Client: The site on this PBP domain-containing protein from Dyella features a helix tyrosine flanked by other aromatic residues, and I have a 65-residue minibinder for it.

Target: MRSHRLAWIAALTLLPLAAPCPAASTDAVRLVVIASASQPLKLAPDRDDLRNIYLKKIFIDDDGRRLIPVNLPPGTPLRALFASRLIGMGEPQLADYWNRQYFQGVSPPYVLASQQAVVRFVATTPGAIGYIASCHLDERVRVLLVVDPAIDPAAAGCGEPAAH

Starting binder: SETVEEVVKNYLAAAKKYMKNALKRGWSRERFLAKTKKDLSEFISDEEAEKAAKDIYDYIKKLLQ

Backbone model:
Amino acid sequence: MRSHRLAWIAALTLLPLAAPCPAASTDAVRLVVIASASQPLKLAPDRDDLRNIYLKKIFIDDDGRRLIPVNLPPGTPLRALFASRLIGMGEPQLADYWNRQYFQGVSPPYVLASQQAVVRFVATTPGAIGYIASCHLDERVRVLLVVDPAIDPAAAGCGEPAAH
Amino acid sequence: SETVEEVVKNYLAAAKKYMKNALKRGWSRERFLAKTKKDLSEFISDEEAEKAAKDIYDYIKKLLQ
């Protein structure tokens, strides 16, 4: 007579081991429009208002102060990204636009040499508006708009090793 | 605050090719100087802007030779 020996199968209750997933990182570099923190604009510009400010179709704040949009140098990757994402125009279309506006007495935005220069200028100049990668933010400026929530670090100019 | 030299450099970086086009298309010296002085006066004194506008005119004219 064949005897089956019952192997005791201990039913291990499955441990509930869904480890909590880490929250998605919020460290993505953003493209942002900035103004002075200490001397805020009176208008609350939306995306379309900021586009029209950069095209100088809107050039006066709600208190009569002049708005001063500033740009980065031609050939800067962040400038090309800003033009496409906020203005919706490439460099050839913008050059044609500014050539026509110049003949009408309206000059293109003032150019500053670096994102650090943009932060300093915007922080100290009432009515000034600029754009930077978010890695350049400090307490002297406030964000008016997130133009792009995640940009290529190569376009951002963040984390230069020599800038200890 | 920016120096006059910094303001002129930054203004040229913004507008040099449009200045050249304006002069090629027949803007008078008076029209060019009035326009340039107005733009620079946002950043520097009217006296400094007037002097800088003359210097810019001469520079742009030289580029067109």
């Amino acid at each position: 007579m064949r005897s089956h020996r019952l192997a005791w199968i201990a039913a291990l209750t499955l441990l509930p081991l869904a480890a909590p997933c880490p929250a998605a990182s919020t460290d993505a570099v953003r493209l942002v429009v900035i103004a002075s923190a200490s001397q805020p604009l009176k208008l609350a510009p939306d995306r379309d208002d900021l586009r029209n400010i950069y095209l100088k179709k809107i050039f006066i704040d709600d208190d009569g102060r002049r708005l001063i949009p500033v740009n980065l140098p031609p050939g800067t990757p962040l400038r090309a990204l800003f033009a496409s994402r906020l203005i919706g125009m490439g460099e050839p279309q913008l050059a044609d636009y500014w050539n026509r506006q110049y003949f009408q007495g309206v000059s293109p935005p003032y150019v500053l040499a670096s994102q650090q220069a943009v932060v300093r200028f915007v922080a100290t100049t009432p009515g000034a508006i600029g754009y930077i990668a978010s890695c350049h933010l400090d307490e002297r400026v406030r964000v008016l708009l997130v133009v792009d929530p995640a940009i290529d670090p190569a376009a951002a100019g963040c984390g230069e090793p020599a800038a200890h | 605050s920016e120096t006059v030299e910094e303001v002129v450099k930054n203004y040229l970086a913004a507008a040099k090719k449009y200045m050249k086009n304006a002069l090629k298309r027949g803007w008078s010296r008076e029209r060019f100087l009035a326009k340039t002085k107005k733009d620079l006066s946002e950043f520097i004194s009217d006296e400094e802007a007037e002097k800088a506008a003359k210097d810019i005119y001469d520079y742009i004219k030289k580029l067109l030779q």

Consultant: That is the target's Tyr102, beside Trp98 and Phe103, with a loop running on to Tyr110. Every structure and binding effect I describe is computed, not measured.

Client: What does Tyr18Phe + Ala22Ser do to the binder?

Consultant: It comes out far behind in the prediction, with no reliable pose. In the first binder helix, Tyr18 lies against target Ala95, Trp98, Asn99, Tyr102 and Pro108, while Ala22 meets Tyr102. Either losing the hydroxyl or adding polarity at 22 could be responsible.

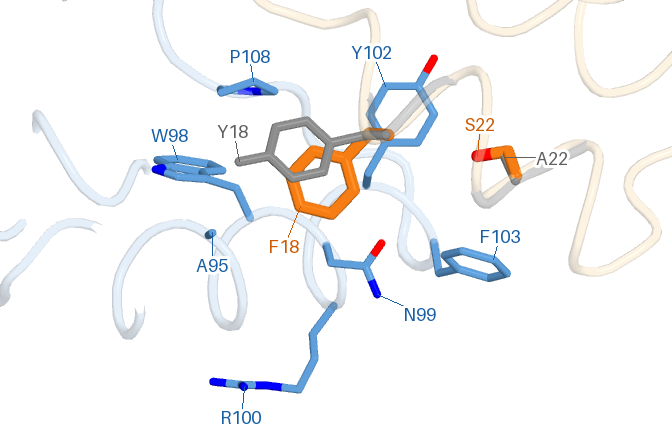
Tyr18Phe + Ala22Ser overlaid on the earlier pose near target Trp98 and Tyr102, with old side chains gray, new ones orange and target residues blue. Only one of the repeated predictions is pictured each time, with dashes for its possible hydrogen bonds; only those that persist from model to model count as bonds in the text.

Client: And Ala13Gly + Ala22Asp?

Consultant: This variant ranks much lower than the incumbent, still the starting design, and finds no dependable placement. Glycine removes the methyl touching target Val111 and may loosen the helix; aspartate brings charge toward Tyr102's ring.

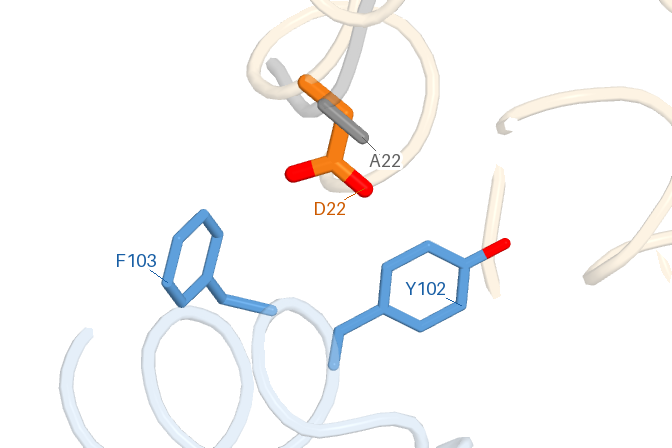
Ala22Asp beside target Tyr102 and Phe103.

Client: Glu42Gln + Phe43Leu, in the second helix?

Consultant: They are predicted to diminish binding. The salt bridge to target Arg66 becomes a hydrogen bond, and leucine keeps target Tyr110 and Phe121 but no longer reaches Ile68. Binder Asn10 also loses its hydrogen bond to Tyr110.

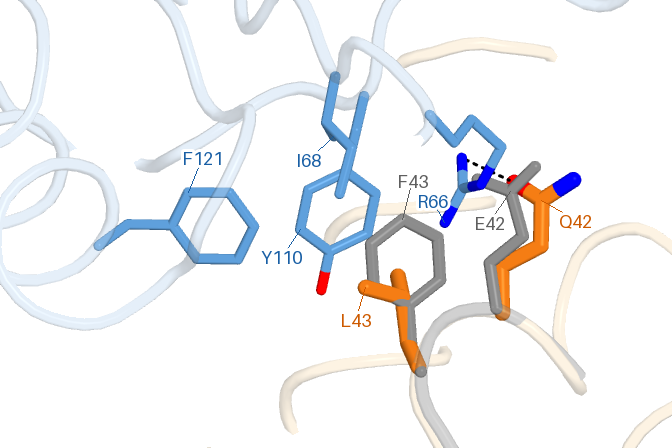
Glu42Gln + Phe43Leu with target Arg66, Ile68, Tyr110 and Phe121.

Client: What about Glu2Thr + Glu6Asp?

Consultant: Expect reduced affinity. Glu2, in the opening loop, hydrogen-bonds to target Tyr110 and touches Phe121, while Glu6 only grazes Tyr110. Neither shorter replacement holds a contact, suggesting that reach matters. Binder Asn10 also loses its Tyr110 bond and Val111 contact.

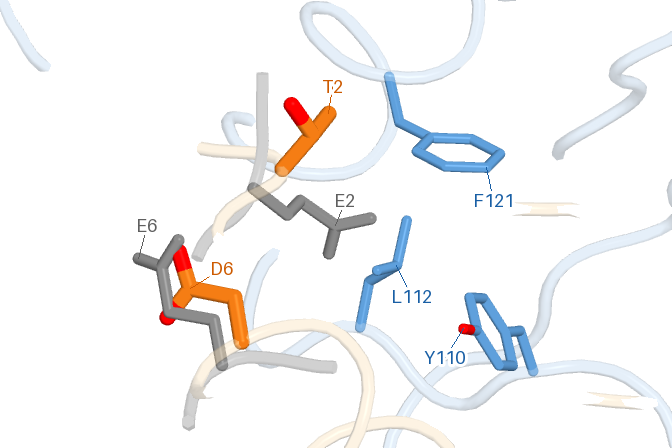
Glu2Thr + Glu6Asp near target Tyr110 and Phe121.

Client: Ala13Tyr + Phe43Gln?

Consultant: The variant is far less likely to bind, by the model. Tyr13 adds contact with target Pro73, but polar Gln43 gives up the hydrophobic Ile68 and Phe121. Binder Glu2 and Asn10 both lose their bonds to Tyr110, and the new packing apparently cannot compensate.

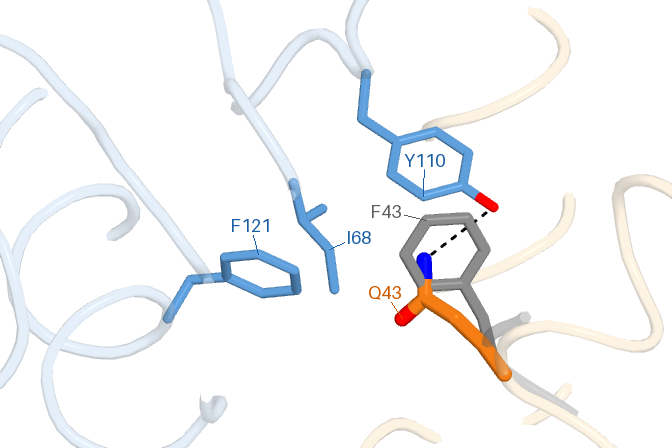
Phe43Gln facing target Ile68, Tyr110 and Phe121.

Client: How does Asn10Val + Lys17Met fare?

Consultant: It ranks lower. Valine rests on target Tyr110 and Leu112 but lacks asparagine's hydrogen-bonding amide, and binder Glu2 lets go of Tyr110 too. Lys17 merely brushes target Ala95, and methionine finds no lasting partner.

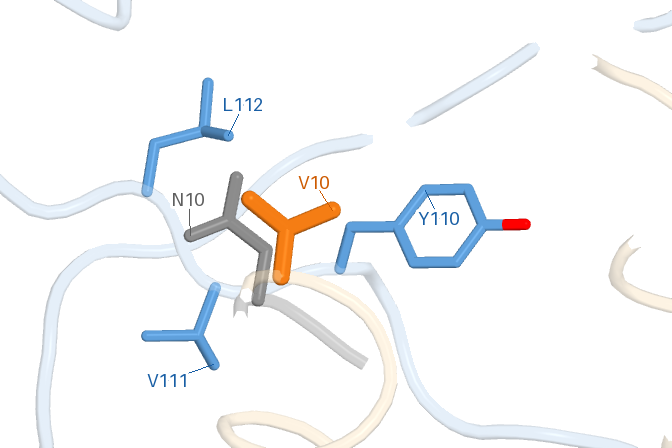
Asn10Val beside target Tyr110, Val111 and Leu112.

Client: Glu6Ser + Val7Ala?

Consultant: That pair comes out behind in the prediction. Both first-helix positions only skim target Tyr110, before and after. Binder Asn10's hydrogen bond to it disappears, so the cost may be indirect.

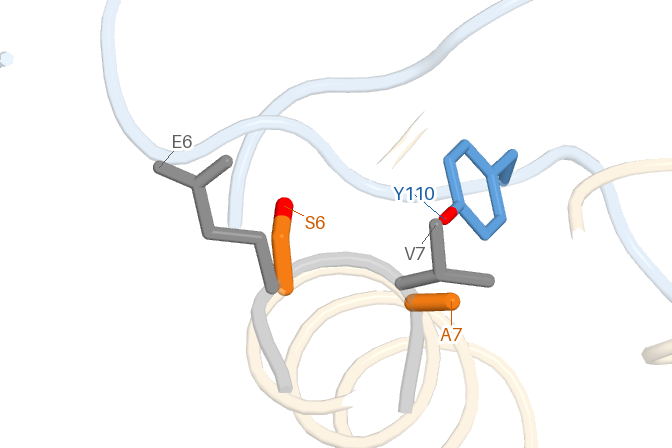
Glu6Ser + Val7Ala near target Tyr110.

Client: Arg25Tyr + Arg31Ile?

Consultant: These are expected to reduce affinity. Arg25, late in the first helix, leans on target Phe103, which tyrosine hardly reaches. Arg31, in the second, hydrogen-bonds to Phe103's backbone, something isoleucine's side chain cannot do.

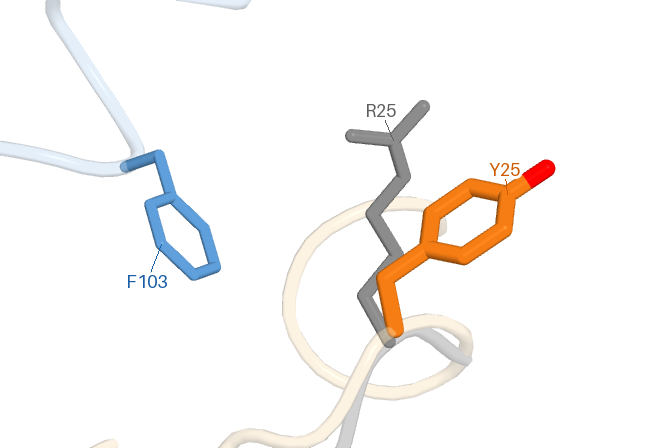
Arg25Tyr beside target Phe103.

Client: Lys35Arg + Asp39Leu?

Consultant: Predicted binding drops sharply, and no convincing pose remains. From the second helix, Lys35 lies against target Tyr102 and hydrogen-bonds to Ser107 and the Gly105 backbone; Asp39 also bonds to Ser107. Leucine cannot supply that bond, and arginine may fit poorly despite keeping the charge.

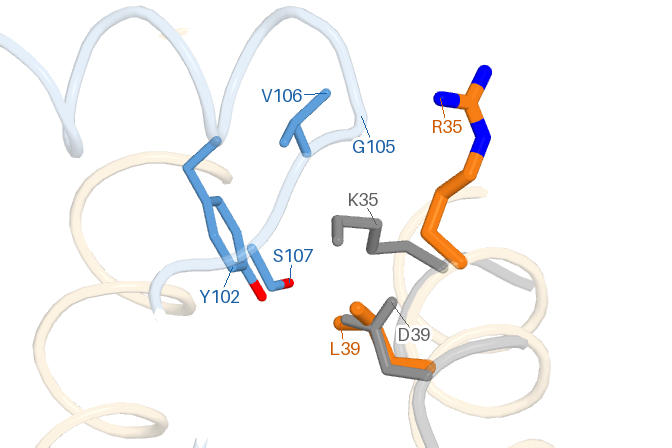
Lys35Arg + Asp39Leu overlaid on the earlier pose by target Tyr102, Gly105 and Ser107.

Client: And Ala15Val + Lys35Asp?

Consultant: They rank far lower, with the pose uncertain. Ala15 sits against target Pro108, where branched valine may crowd the fit. Aspartate is short and negative, unsuited to replacing lysine as a donor to the target's Gly105 backbone.

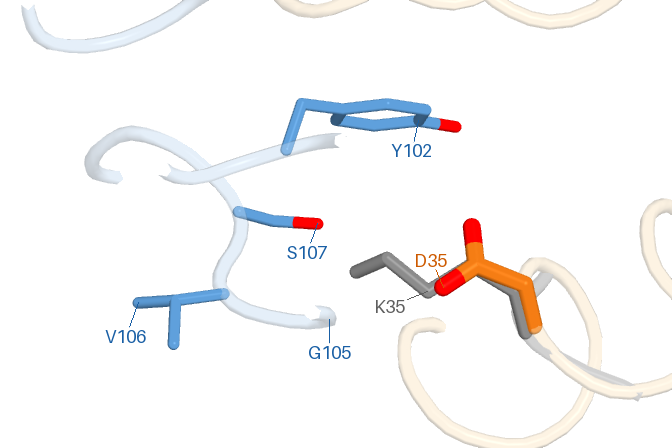
Lys35Asp overlaid on the earlier pose near target Gly105 and Ser107.

Client: Tyr18Trp + Ala22Gly?

Consultant: The model finds binding much less likely and offers no trustworthy pose. Tryptophan may be too bulky between target Trp98 and Tyr102, while glycine removes the methyl against Tyr102 and may weaken the helix. Their effects cannot be separated.

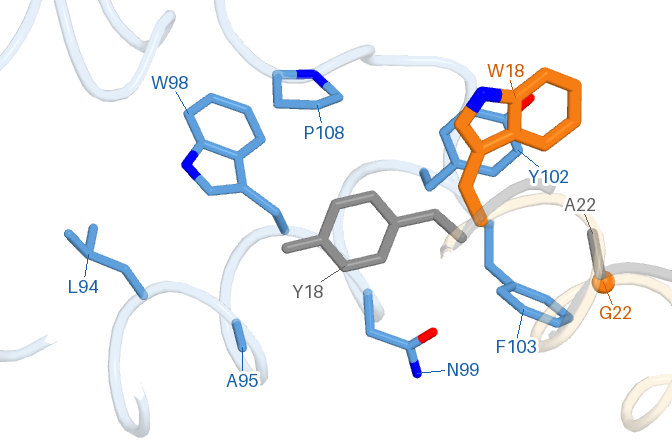
Tyr18Trp + Ala22Gly overlaid on the earlier pose around target Trp98, Tyr102 and Pro108.

Client: Met19Ser + Trp27Met?

Consultant: This variant comes out ahead in the prediction and becomes the incumbent. In the loop between the helices, Met27 keeps target Phe103 but releases Tyr102. That tyrosine now meets binder Ser19, where methionine only grazed it, touches Ala15 and hydrogen-bonds to Tyr11. Smaller side chains may let it settle against the first helix, although binder Lys35 loses its bond to Gly105.

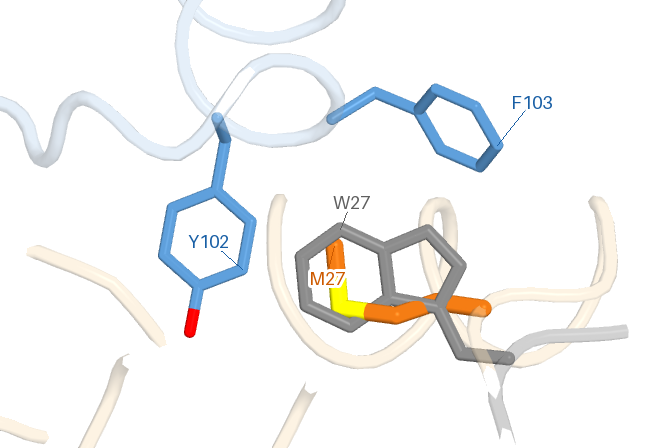
Trp27Met beside target Tyr102 and Phe103.

Client: On that incumbent, Ala14Arg + Tyr18Leu?

Consultant: A large loss of affinity is expected. Arg14 bonds to the target's Pro108 backbone, but gives up Val111 and brings positive charge near target Lys56. Leu18 keeps most of tyrosine's partners but loses Ala95. Repulsion and poorer packing may both contribute.

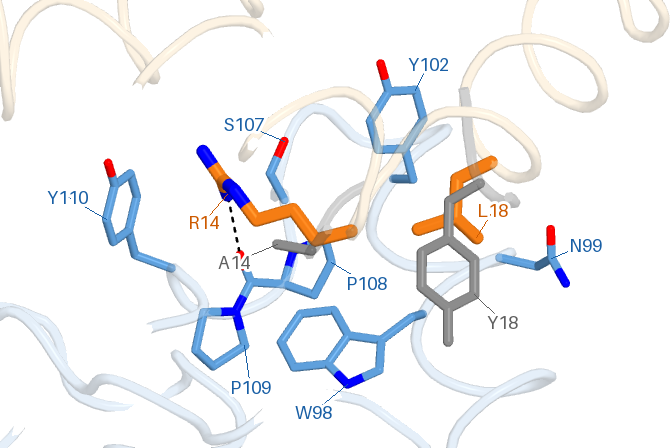
Ala14Arg + Tyr18Leu among target Trp98, Tyr102, Pro108 and Tyr110.

Client: Tyr11Leu + Gly26Lys?

Consultant: They fall far behind in the prediction, without a credible pose. Leucine cannot make Tyr11's hydrogen bond to target Tyr102. Gly26 scarcely meets target Phe103, but its loop may need backbone angles that lysine disfavors.

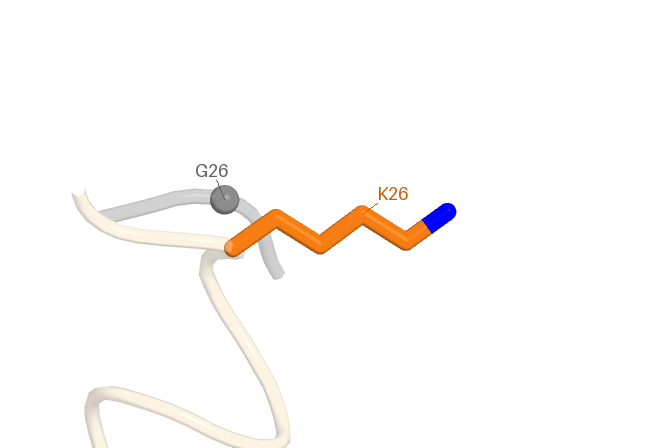
Gly26Lys overlaid on the earlier pose, with no target residue close enough to draw.

Client: Asn10Asp + Asp39Asn?

Consultant: These are predicted to diminish binding greatly, leaving the placement unresolved. The original residues hydrogen-bond to target Tyr110 and Ser107, respectively. Shapes hardly change, so altered charge or hydrogen-bond donation is the likely cause.

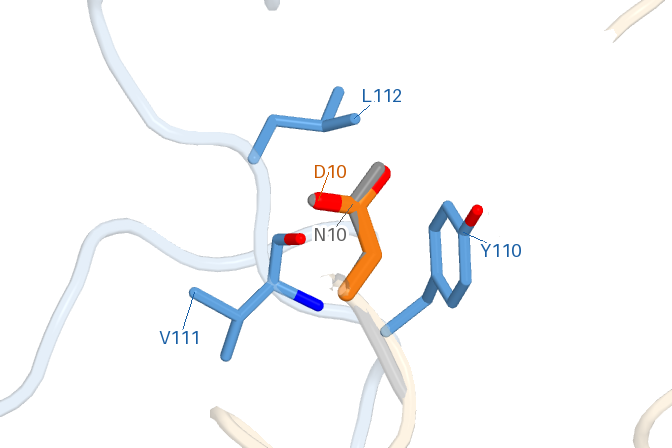
Asn10Asp overlaid on the earlier pose near target Tyr110 and Val111.

Client: Glu2Gln + Glu42Gln?

Consultant: The pair is expected to enhance affinity and becomes the incumbent. Gln2 preserves the hydrogen bond and packing with target Tyr110, while Gln42 rests against Arg66 without the salt bridge. Those contacts don't explain the gain. Since Glu42Gln also accompanies Phe43Leu earlier, suspicion for that loss shifts toward the leucine.

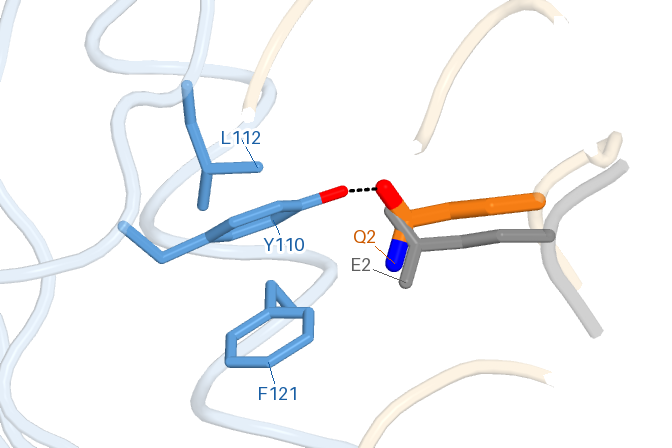
Glu2Gln near target Tyr110, Leu112 and Phe121.

Client: Which design is best overall?

Consultant: This incumbent, carrying Glu2Gln + Met19Ser + Trp27Met + Glu42Gln. It ranks far higher than the start, with a confidently modelled interface that includes a salt bridge from binder Lys17 to target Glu91.

Final binder: SQTVEEVVKNYLAAAKKYSKNALKRGMSRERFLAKTKKDLSQFISDEEAEKAAKDIYDYIKKLLQ

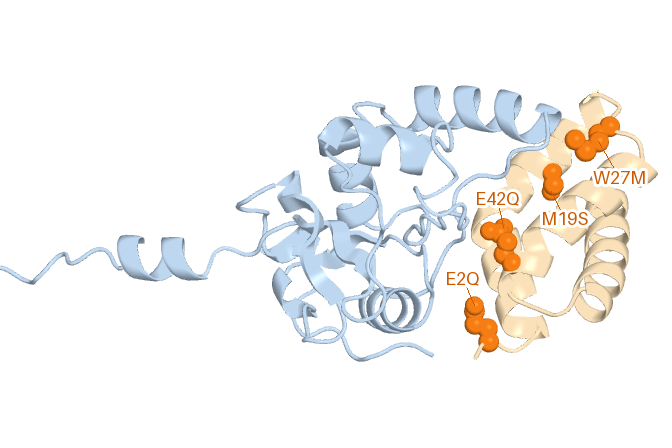
The final complex, with the target pale blue, the binder pale orange and side chains that differ from the start as orange spheres.

Client: So what does this target want?

Consultant: Mutations come in pairs, so individual preferences are inferences. Around target Tyr102, the predictions favor binder tyrosines at 11 and 18, small residues at 15, 19 and 22, and methionine at 27 beside Phe103. Arg25 and Arg31 also hold Phe103, while Lys35 and Asp39 hydrogen-bond to Ser107.

Around target Tyr110, they favor hydrogen-bonding amides at binder 2 and 10, alanines at 13 and 14 against Val111, and phenylalanine at 43 spanning Ile68, Tyr110 and Phe121. Position 42 can do without its charge.

They argue against shrinking 2 or 43, placing positive charge near target Lys56, introducing glycine into the first helix, and disturbing the hydrogen bonds to Tyr110 and Ser107.